# Designing a nanobody against a winged helix-turn-helix regulator

The target is a winged helix-turn-helix transcriptional regulator from Micrococcales.

Target sequence: MLVLLALGERSRRWGELRREVEGISEKMLASTLRTLADDGLVLREAQPTIPPRVDYRLTELGHEVSARLVPLMDLVMDVTEDTSPLASRRP

Starting nanobody, numbered sequentially rather than by an antibody scheme: QVQLQESGGGLVQAGGSLRLSCAASGQTSILEEMGWFRQAPGKEREFVALIILSSGITYYADSVQGRFTISRDNAETTVYLQMNSLKPEDTAVYYCAATVVPGAMQEDDVDYWGQGTQVTVSS

Computed backbone of the complex, before any changes:
Amino acid sequence: MLVLLALGERSRRWGELRREVEGISEKMLASTLRTLADDGLVLREAQPTIPPRVDYRLTELGHEVSARLVPLMDLVMDVTEDTSPLASRRP
Amino acid sequence: QVQLQESGGGLVQAGGSLRLSCAASGQTSILEEMGWFRQAPGKEREFVALIILSSGITYYADSVQGRFTISRDNAETTVYLQMNSLKPEDTAVYYCAATVVPGAMQEDDVDYWGQGTQVTVSS
């Protein structure tokens, strides 16, 4: 997931993260961040500024999951590409 | 996929009042915050006010605190900026702004902008 990769380097503000994670809508990015925060993988840090500002970073668990999940996702992508020769055969 | 349309701008004398409106259309259910920025001639665009749509919590720039009130329509995705005790320094183009995450209204966090409405306060 590109969100985990983008946050693995450093914390990012919402606007930065939206620009870094291409190919997904802001609605989907916001939903993804909410899910990751609910699962304890991402920390949403609200700053007491005016106007308000929020930063996102990986939790310790988020780093652990990222380190294991990215190779697993790569494997799944490879397997799904090749596992249905009749159903997903390219013309 | 969200459009913002401002209205209510105009010319007003110092000490007067004006009410701006911003109507959101399109896929408005994704919006978490709406607010206002303004840009005076020769200056950078600056934050004015915002409201968190789910909670009704509001934030104001120091320069407008106590004079401006942001509010929303309960039934629609429309926000209002009531501007009282207007000063010549409030002269600017006022832009409606919206974001899809709560707590993020720095200028480059804004996901959707309106086209702006002119407010001119004469002395």
């Amino acid at each position: 997931m590109l969100v985990l990769l983008a946050l693995g380097e450093r914390s990012r503000r919402w606007g930065e993260l939206r620009r870094e994670v291409e190919g997904i809508s802001e609605k989907m990015l916001a939903s993804t961040l909410r899910t990751l925060a609910d699962d304890g993988l991402v920390l949403r840090e609200a700053q007491p500024t005016i106007p308000p500002r929020v930063d996102y970073r990986l939790t310790e668990l988020g780093h652990e999951v990222s380190a294991r999940l990215v190779p697993l996702m790569d494997l799944v992508m490879d397997v799904t590409e090749d596992t249905s020769p009749l159903a997903s055969r390219r013309p | 996929q969200v459009q913002l349309q401002e209205s209510g701008g105009g010319l007003v004398q110092a000490g007067g009042s004006l009410r701006l409106s911003c109507a959101a259309s399109g896929q408005t259910s994704i919006l978490e915050e709406m607010g206002w920025f303004r840009q005076a001639p020769g200056k950078e665009r600056e934050f004015v006010a915002l409201i968190i749509l789910s909670s009704g919590i509001t934030y104001y720039a120091d320069s407008v605190q106590g004079r401006f009130t942001i509010s929303r329509d309960n039934a629609e995705t429309t926000v209002y900026l009531q501007m009282n005790s207007l000063k010549p320094e409030d002269t600017a183009v006022y832009y409606c702004a919206a974001t899809v995450v709560p707590g993020a209204m720095q200028e480059d966090d804004v996901d959707y902008w309106g086209q702006g409405t002119q407010v001119t306060v004469s002395s």

All structures and outcomes here are model predictions, and experiments might show something different.

## Step 1: D109W

Q: What happens when D109W puts a tryptophan into the binder's CDR3 loop?

A: The variant ranks far lower than the starting design, which remains the current lead. Binder D109 forms a salt bridge with target R13, rests against W14, and makes hydrogen bonds involving backbone atoms with W14, G15 and R18. With tryptophan, the model finds no reliable binding arrangement. A likely reason is the loss of a negative charge suited to this arginine-rich patch.

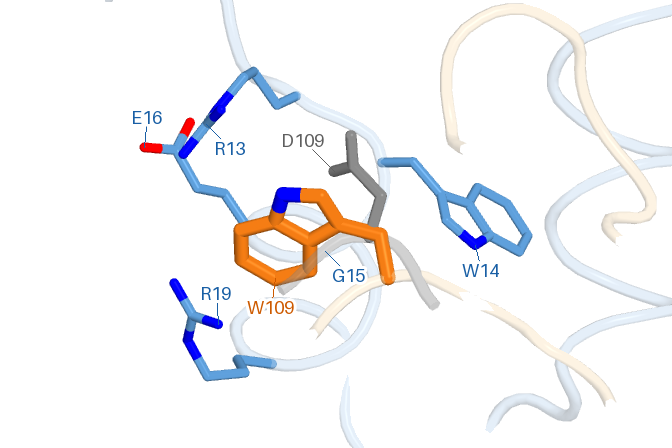
D109W is shown near target R13, W14 and G15, with the old side chain gray, the new one orange and target residues blue. In every panel, a dashed line is a polar contact in that particular model; the text follows the consensus of the predictions, so the two can differ.

## Step 2: M105L

Q: How does M105L, an exchange of hydrophobic side chains in CDR3, fare?

A: It ranks about level with the current lead and is not kept. Binder M105 makes a backbone-to-backbone hydrogen bond with target P52, whereas leucine only grazes P51. Other contacts shift too, including the loss of a salt bridge between binder D108 and target R19, apparently at little net cost.

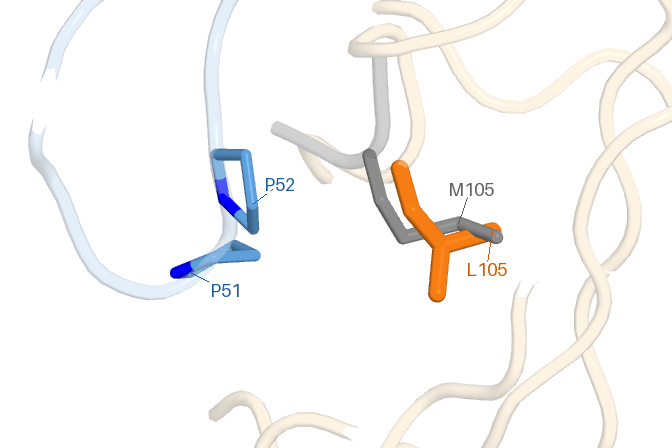
M105L is shown beside target P51 and P52.

## Step 3: V100A

Q: Does shrinking a CDR3 valine with V100A matter?

A: The ranking is essentially unchanged, so valine stays. Alanine lies against target W14 and E26 just as valine does, which suggests that the extra methyl groups contribute little.

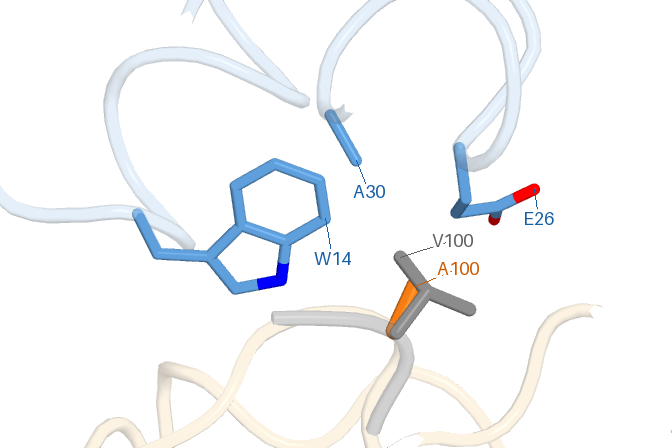
V100A appears with target W14, E26 and A30.

## Step 4: I30H

Q: What does I30H do by bringing a polar ring into CDR1?

A: By the model, binding is about as likely as before, and the substitution is set aside. Histidine keeps isoleucine's contact with target K27 and adds a hydrogen bond to it. Such a bond may gain little, because both partners could otherwise bond with water.

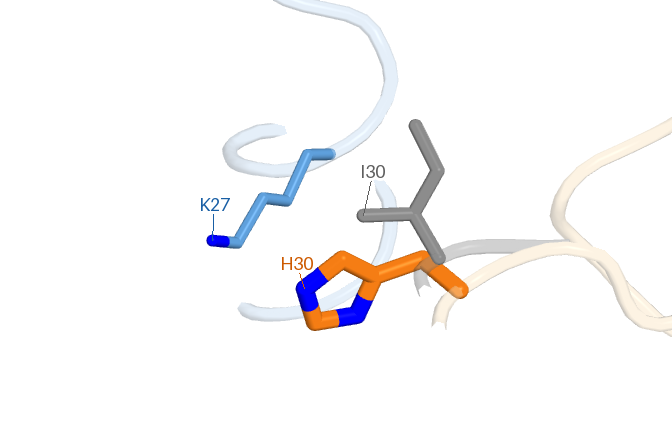
I30H is shown next to target K27.

## Step 5: A104N+Q106D

Q: How does CDR3 respond to A104N+Q106D, which enlarges one residue and makes another acidic?

A: The pair underperforms the current lead in silico and is dropped. In the lead, binder A104 sits against target W14, while binder Q106 lies along target R53 and hydrogen-bonds to the backbone of P51. The variant cannot be placed on the target with confidence. Asparagine may crowd the tryptophan, or aspartate may fail to replace glutamine's hydrogen bond, but this step cannot separate the two.

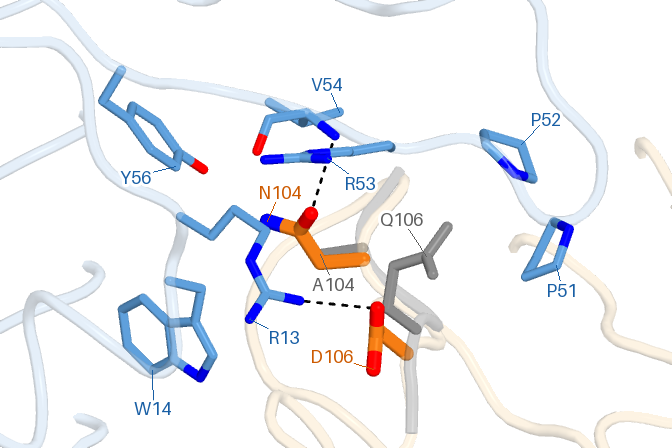
A104N+Q106D is shown with target residues including W14, P51 and R53.

## Step 6: D109T

Q: Can the small, polar threonine of D109T stand in for aspartate in CDR3?

A: The substitution is predicted to destabilize the complex, so aspartate stays. No dependable pose emerges for the variant. Threonine can form hydrogen bonds but cannot reproduce the salt bridge to target R13, suggesting that polarity alone is not enough here.

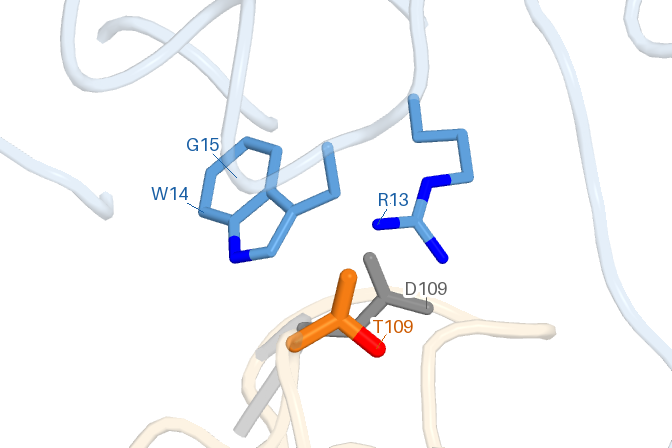
D109T appears beside target R13, W14 and G15.

## Step 7: V110F

Q: What follows when V110F places an aromatic ring at the next CDR3 position?

A: The model makes this variant far less likely to bind, and it is discarded. Binder V110 contacts target R18 through a backbone hydrogen bond, which phenylalanine could in principle also make. The variant's placement is uncertain, and the contacts do not explain so large a drop. The ring may disturb the loop's shape.

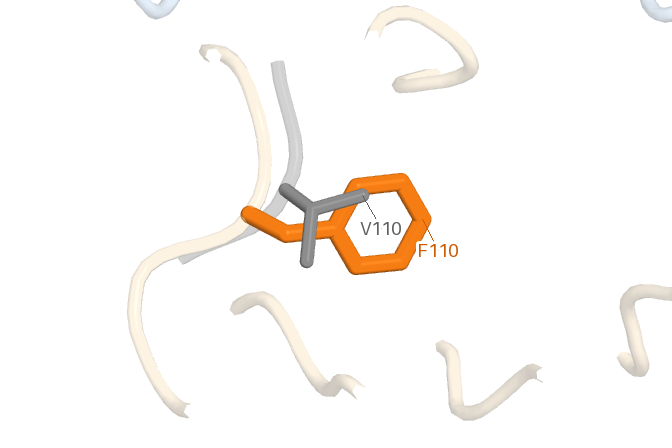
V110F is shown with no target residue close enough to be drawn.

## Step 8: D109K

Q: What is the effect of reversing a CDR3 charge with D109K?

A: It ranks far below the current lead and is not adopted. Lysine puts a positive charge where aspartate pairs with target R13, and the model settles on no convincing complex. Repulsion from the target's nearby arginines plausibly adds to the cost of losing the salt bridge.

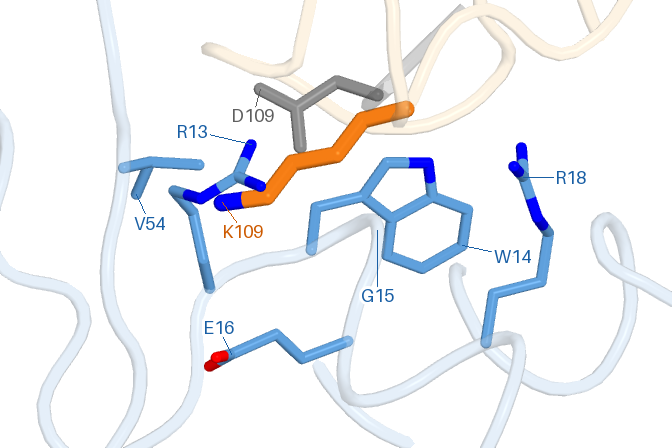
D109K is laid onto the earlier design's pose, near target R13, W14, G15 and R18.

## Step 9: Y59F

Q: Does removing a hydroxyl group from CDR2 with Y59F change anything?

A: The variant performs about the same in silico, and the current lead stands. Both rings rest on target P52, so the hydroxyl appears to be dispensable.

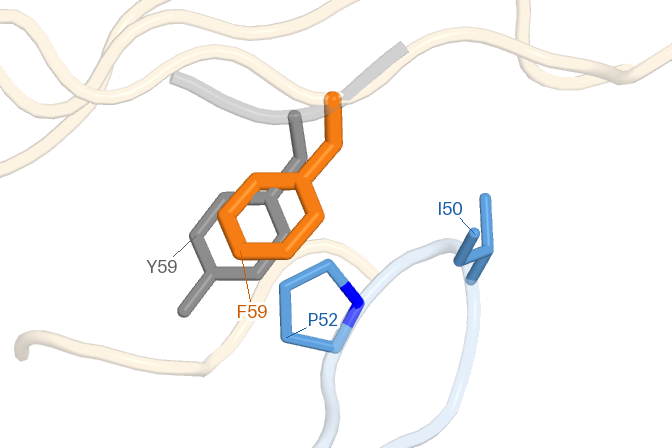
Y59F is shown with target I50 and P52.

## Step 10: Y59T

Q: What if Y59T replaces that CDR2 ring with a short, branched side chain?

A: This variant ranks higher and becomes the current lead. Threonine touches target I50, where tyrosine touches P52. In CDR3, binder M105 now packs against target P52, binder Q106 gains a backbone hydrogen bond to that proline, and binder P102 meets target R44, although binder D108 loses its salt bridge to target R19. The smaller residue may let CDR3 settle more closely against the target's proline-containing loop.

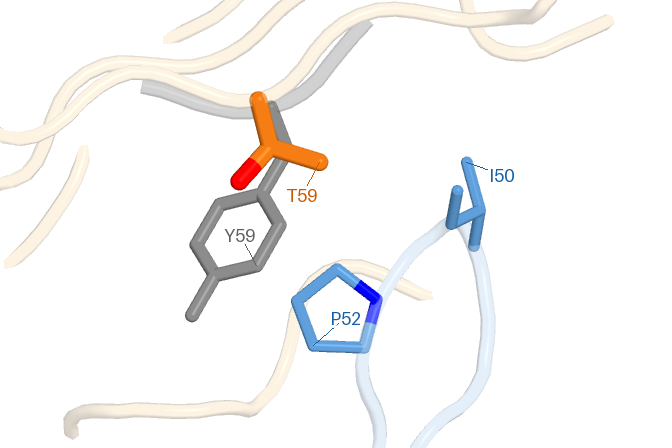
Y59T is shown with target I50 and P52.

## Step 11: L50I+D108T

Q: With T59 in place, how does L50I+D108T, spanning CDR2 and CDR3, compare?

A: It ranks lower, and neither substitution is carried forward. Binder L50 leans on target P52, but isoleucine there makes no consistent contact. At binder position 108, threonine trades the salt bridge with target R13 for a hydrogen bond, while its backbone bonds to target R18 and R19. The packing just gained by binder P102 and M105 also disappears. Either substitution, or both, could be responsible.

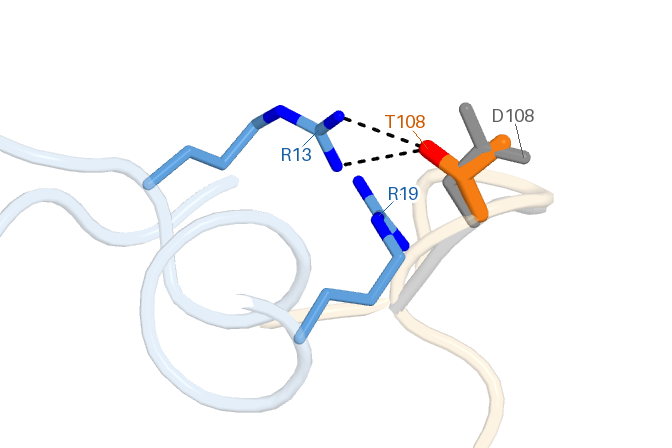
D108T is shown near target R13 and R19.

## Step 12: D109G

Q: What happens when D109G removes this CDR3 side chain altogether?

A: The variant underperforms by a wide margin in silico, leaving the current lead unchanged. No trustworthy pose is found. Glycine has nothing to replace aspartate's bonds to target R13 and the G15 backbone, and it may also loosen the loop. Excess bulk therefore seems insufficient to explain this position's sensitivity.

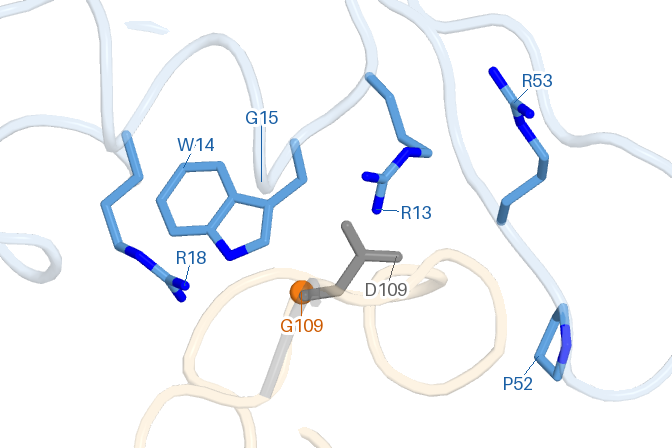
D109G is laid onto the earlier design's pose, near target R13, W14, G15 and R18.

## Step 13: Q106Y

Q: How does Q106Y, exchanging an amide for an aromatic side chain in CDR3, turn out?

A: It is predicted to stabilize the complex and joins Y59T in the current lead. Tyrosine preserves glutamine's hydrogen bond to the target P51 backbone and its contact with R53, then adds packing against P51 and a hydrogen bond to T49. Aromatic rings often sit well against proline, which may explain the gain. It comes even though binder F47 and T59 lose contact with target I50, and binder L50 with target P52.

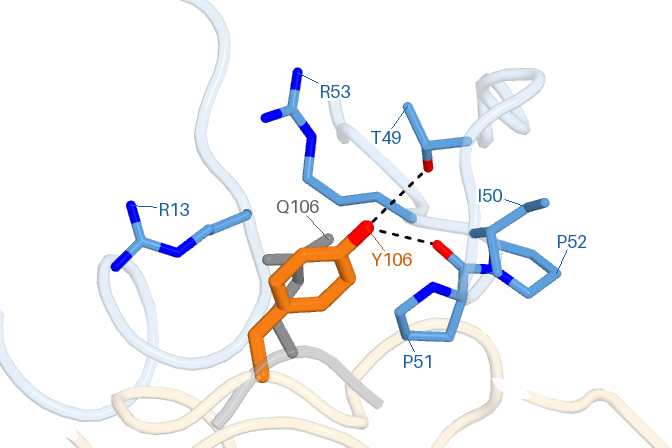
Q106Y appears among target residues including T49, P51 and R53.

## Step 14: I30Y+P102I

Q: What comes of changing CDR1 and CDR3 together with I30Y+P102I?

A: The pair outperforms the current lead in silico, and both substitutions are kept. Binder Y30 retains the packing against target K27 and adds a hydrogen bond to it. Binder P102 only brushes target R44, V54 and Y56, and isoleucine likewise skims the latter two. Neither substitution can take the credit alone. I30H makes a similar hydrogen bond without benefit, so the larger ring or the removal of proline's backbone constraint may matter more.

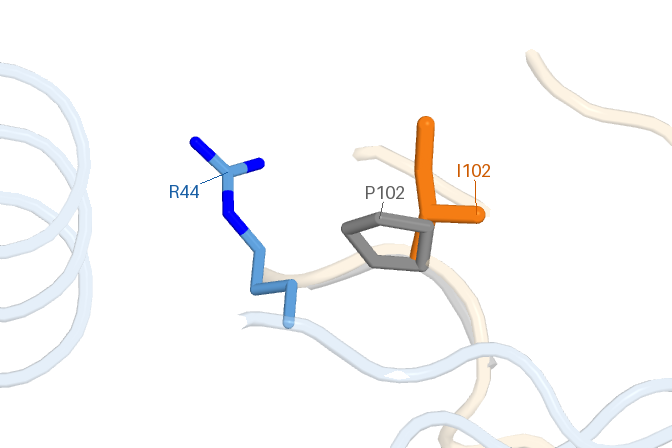
P102I is shown near target R44.

## Step 15: D111E

Q: Does it matter if D111E lengthens a CDR3 acid by one carbon?

A: By the model, the variant is less likely to bind, so aspartate is retained. Both acids hydrogen-bond to target W14 and form a salt bridge with R18. Glutamate, however, gives up the packing against W14 and presses on target E26. Bringing these two negative charges together probably accounts for the penalty.

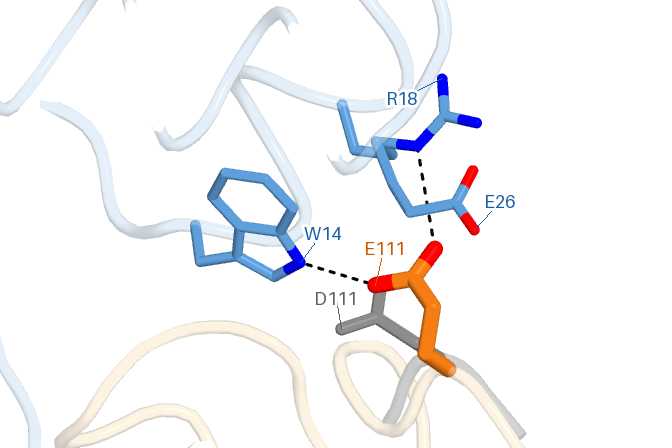
D111E is shown with target W14, R18 and E26.

## Step 16: D109Y

Q: What does D109Y do by offering both a ring and a hydroxyl in CDR3?

A: It ranks far lower and is not kept. Tyrosine still lies against target R13 and G15, but the salt bridge to R13 and the hydrogen bond to the G15 backbone are gone. Binder D108 also loses its backbone bond to target R19. As with the other replacements here, the missing carboxylate is the likeliest cause.

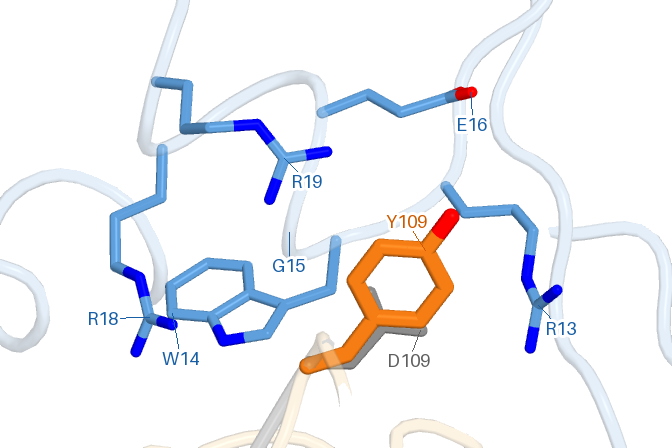
D109Y appears with target residues including R13, G15 and R19.

## What the predictions favor

The best design carries I30Y+Y59T+P102I+Q106Y and ranks far higher than the start, with moderate confidence in its predicted interface.

Final sequence: QVQLQESGGGLVQAGGSLRLSCAASGQTSYLEEMGWFRQAPGKEREFVALIILSSGITTYADSVQGRFTISRDNAETTVYLQMNSLKPEDTAVYYCAATVVIGAMYEDDVDYWGQGTQVTVSS

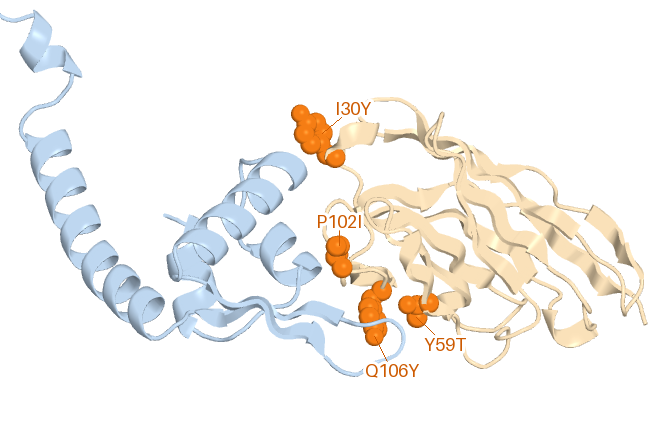
The whole final complex is shown with the target pale blue, the binder pale orange and side chains that differ from the start as orange spheres.

The predictions favor an acidic CDR3 facing the target's arginines. Binder D108 and D109 pair with target R13, and binder D111 engages target R18 and W14. Position 109 prefers aspartate to every alternative tried, and position 111 prefers it to glutamate. The case for D108 is weaker, since it changes only as part of a pair.

Around target W14, the modelled interface uses small hydrophobic residues at binder positions 100, 101 and 104, while binder G103 bonds to the backbone of target V54. The target's T49 to P52 loop favors tyrosine at binder position 106 and threonine over an aromatic ring at 59, with binder F47 and L50 adding contact. Binder Y30, against target K27, and binder I102 are supported as a combination. Binder E32 and Y112 make polar contacts with target R34 and E26 respectively, though neither is tested.

The predictions argue against removing or reversing the charge at binder position 109, placing a bulky ring at 110, extending the acid at 111 toward target E26, and using A104N+Q106D or L50I+D108T. They favor keeping the short acids in place while refining the fit around the target's prolines.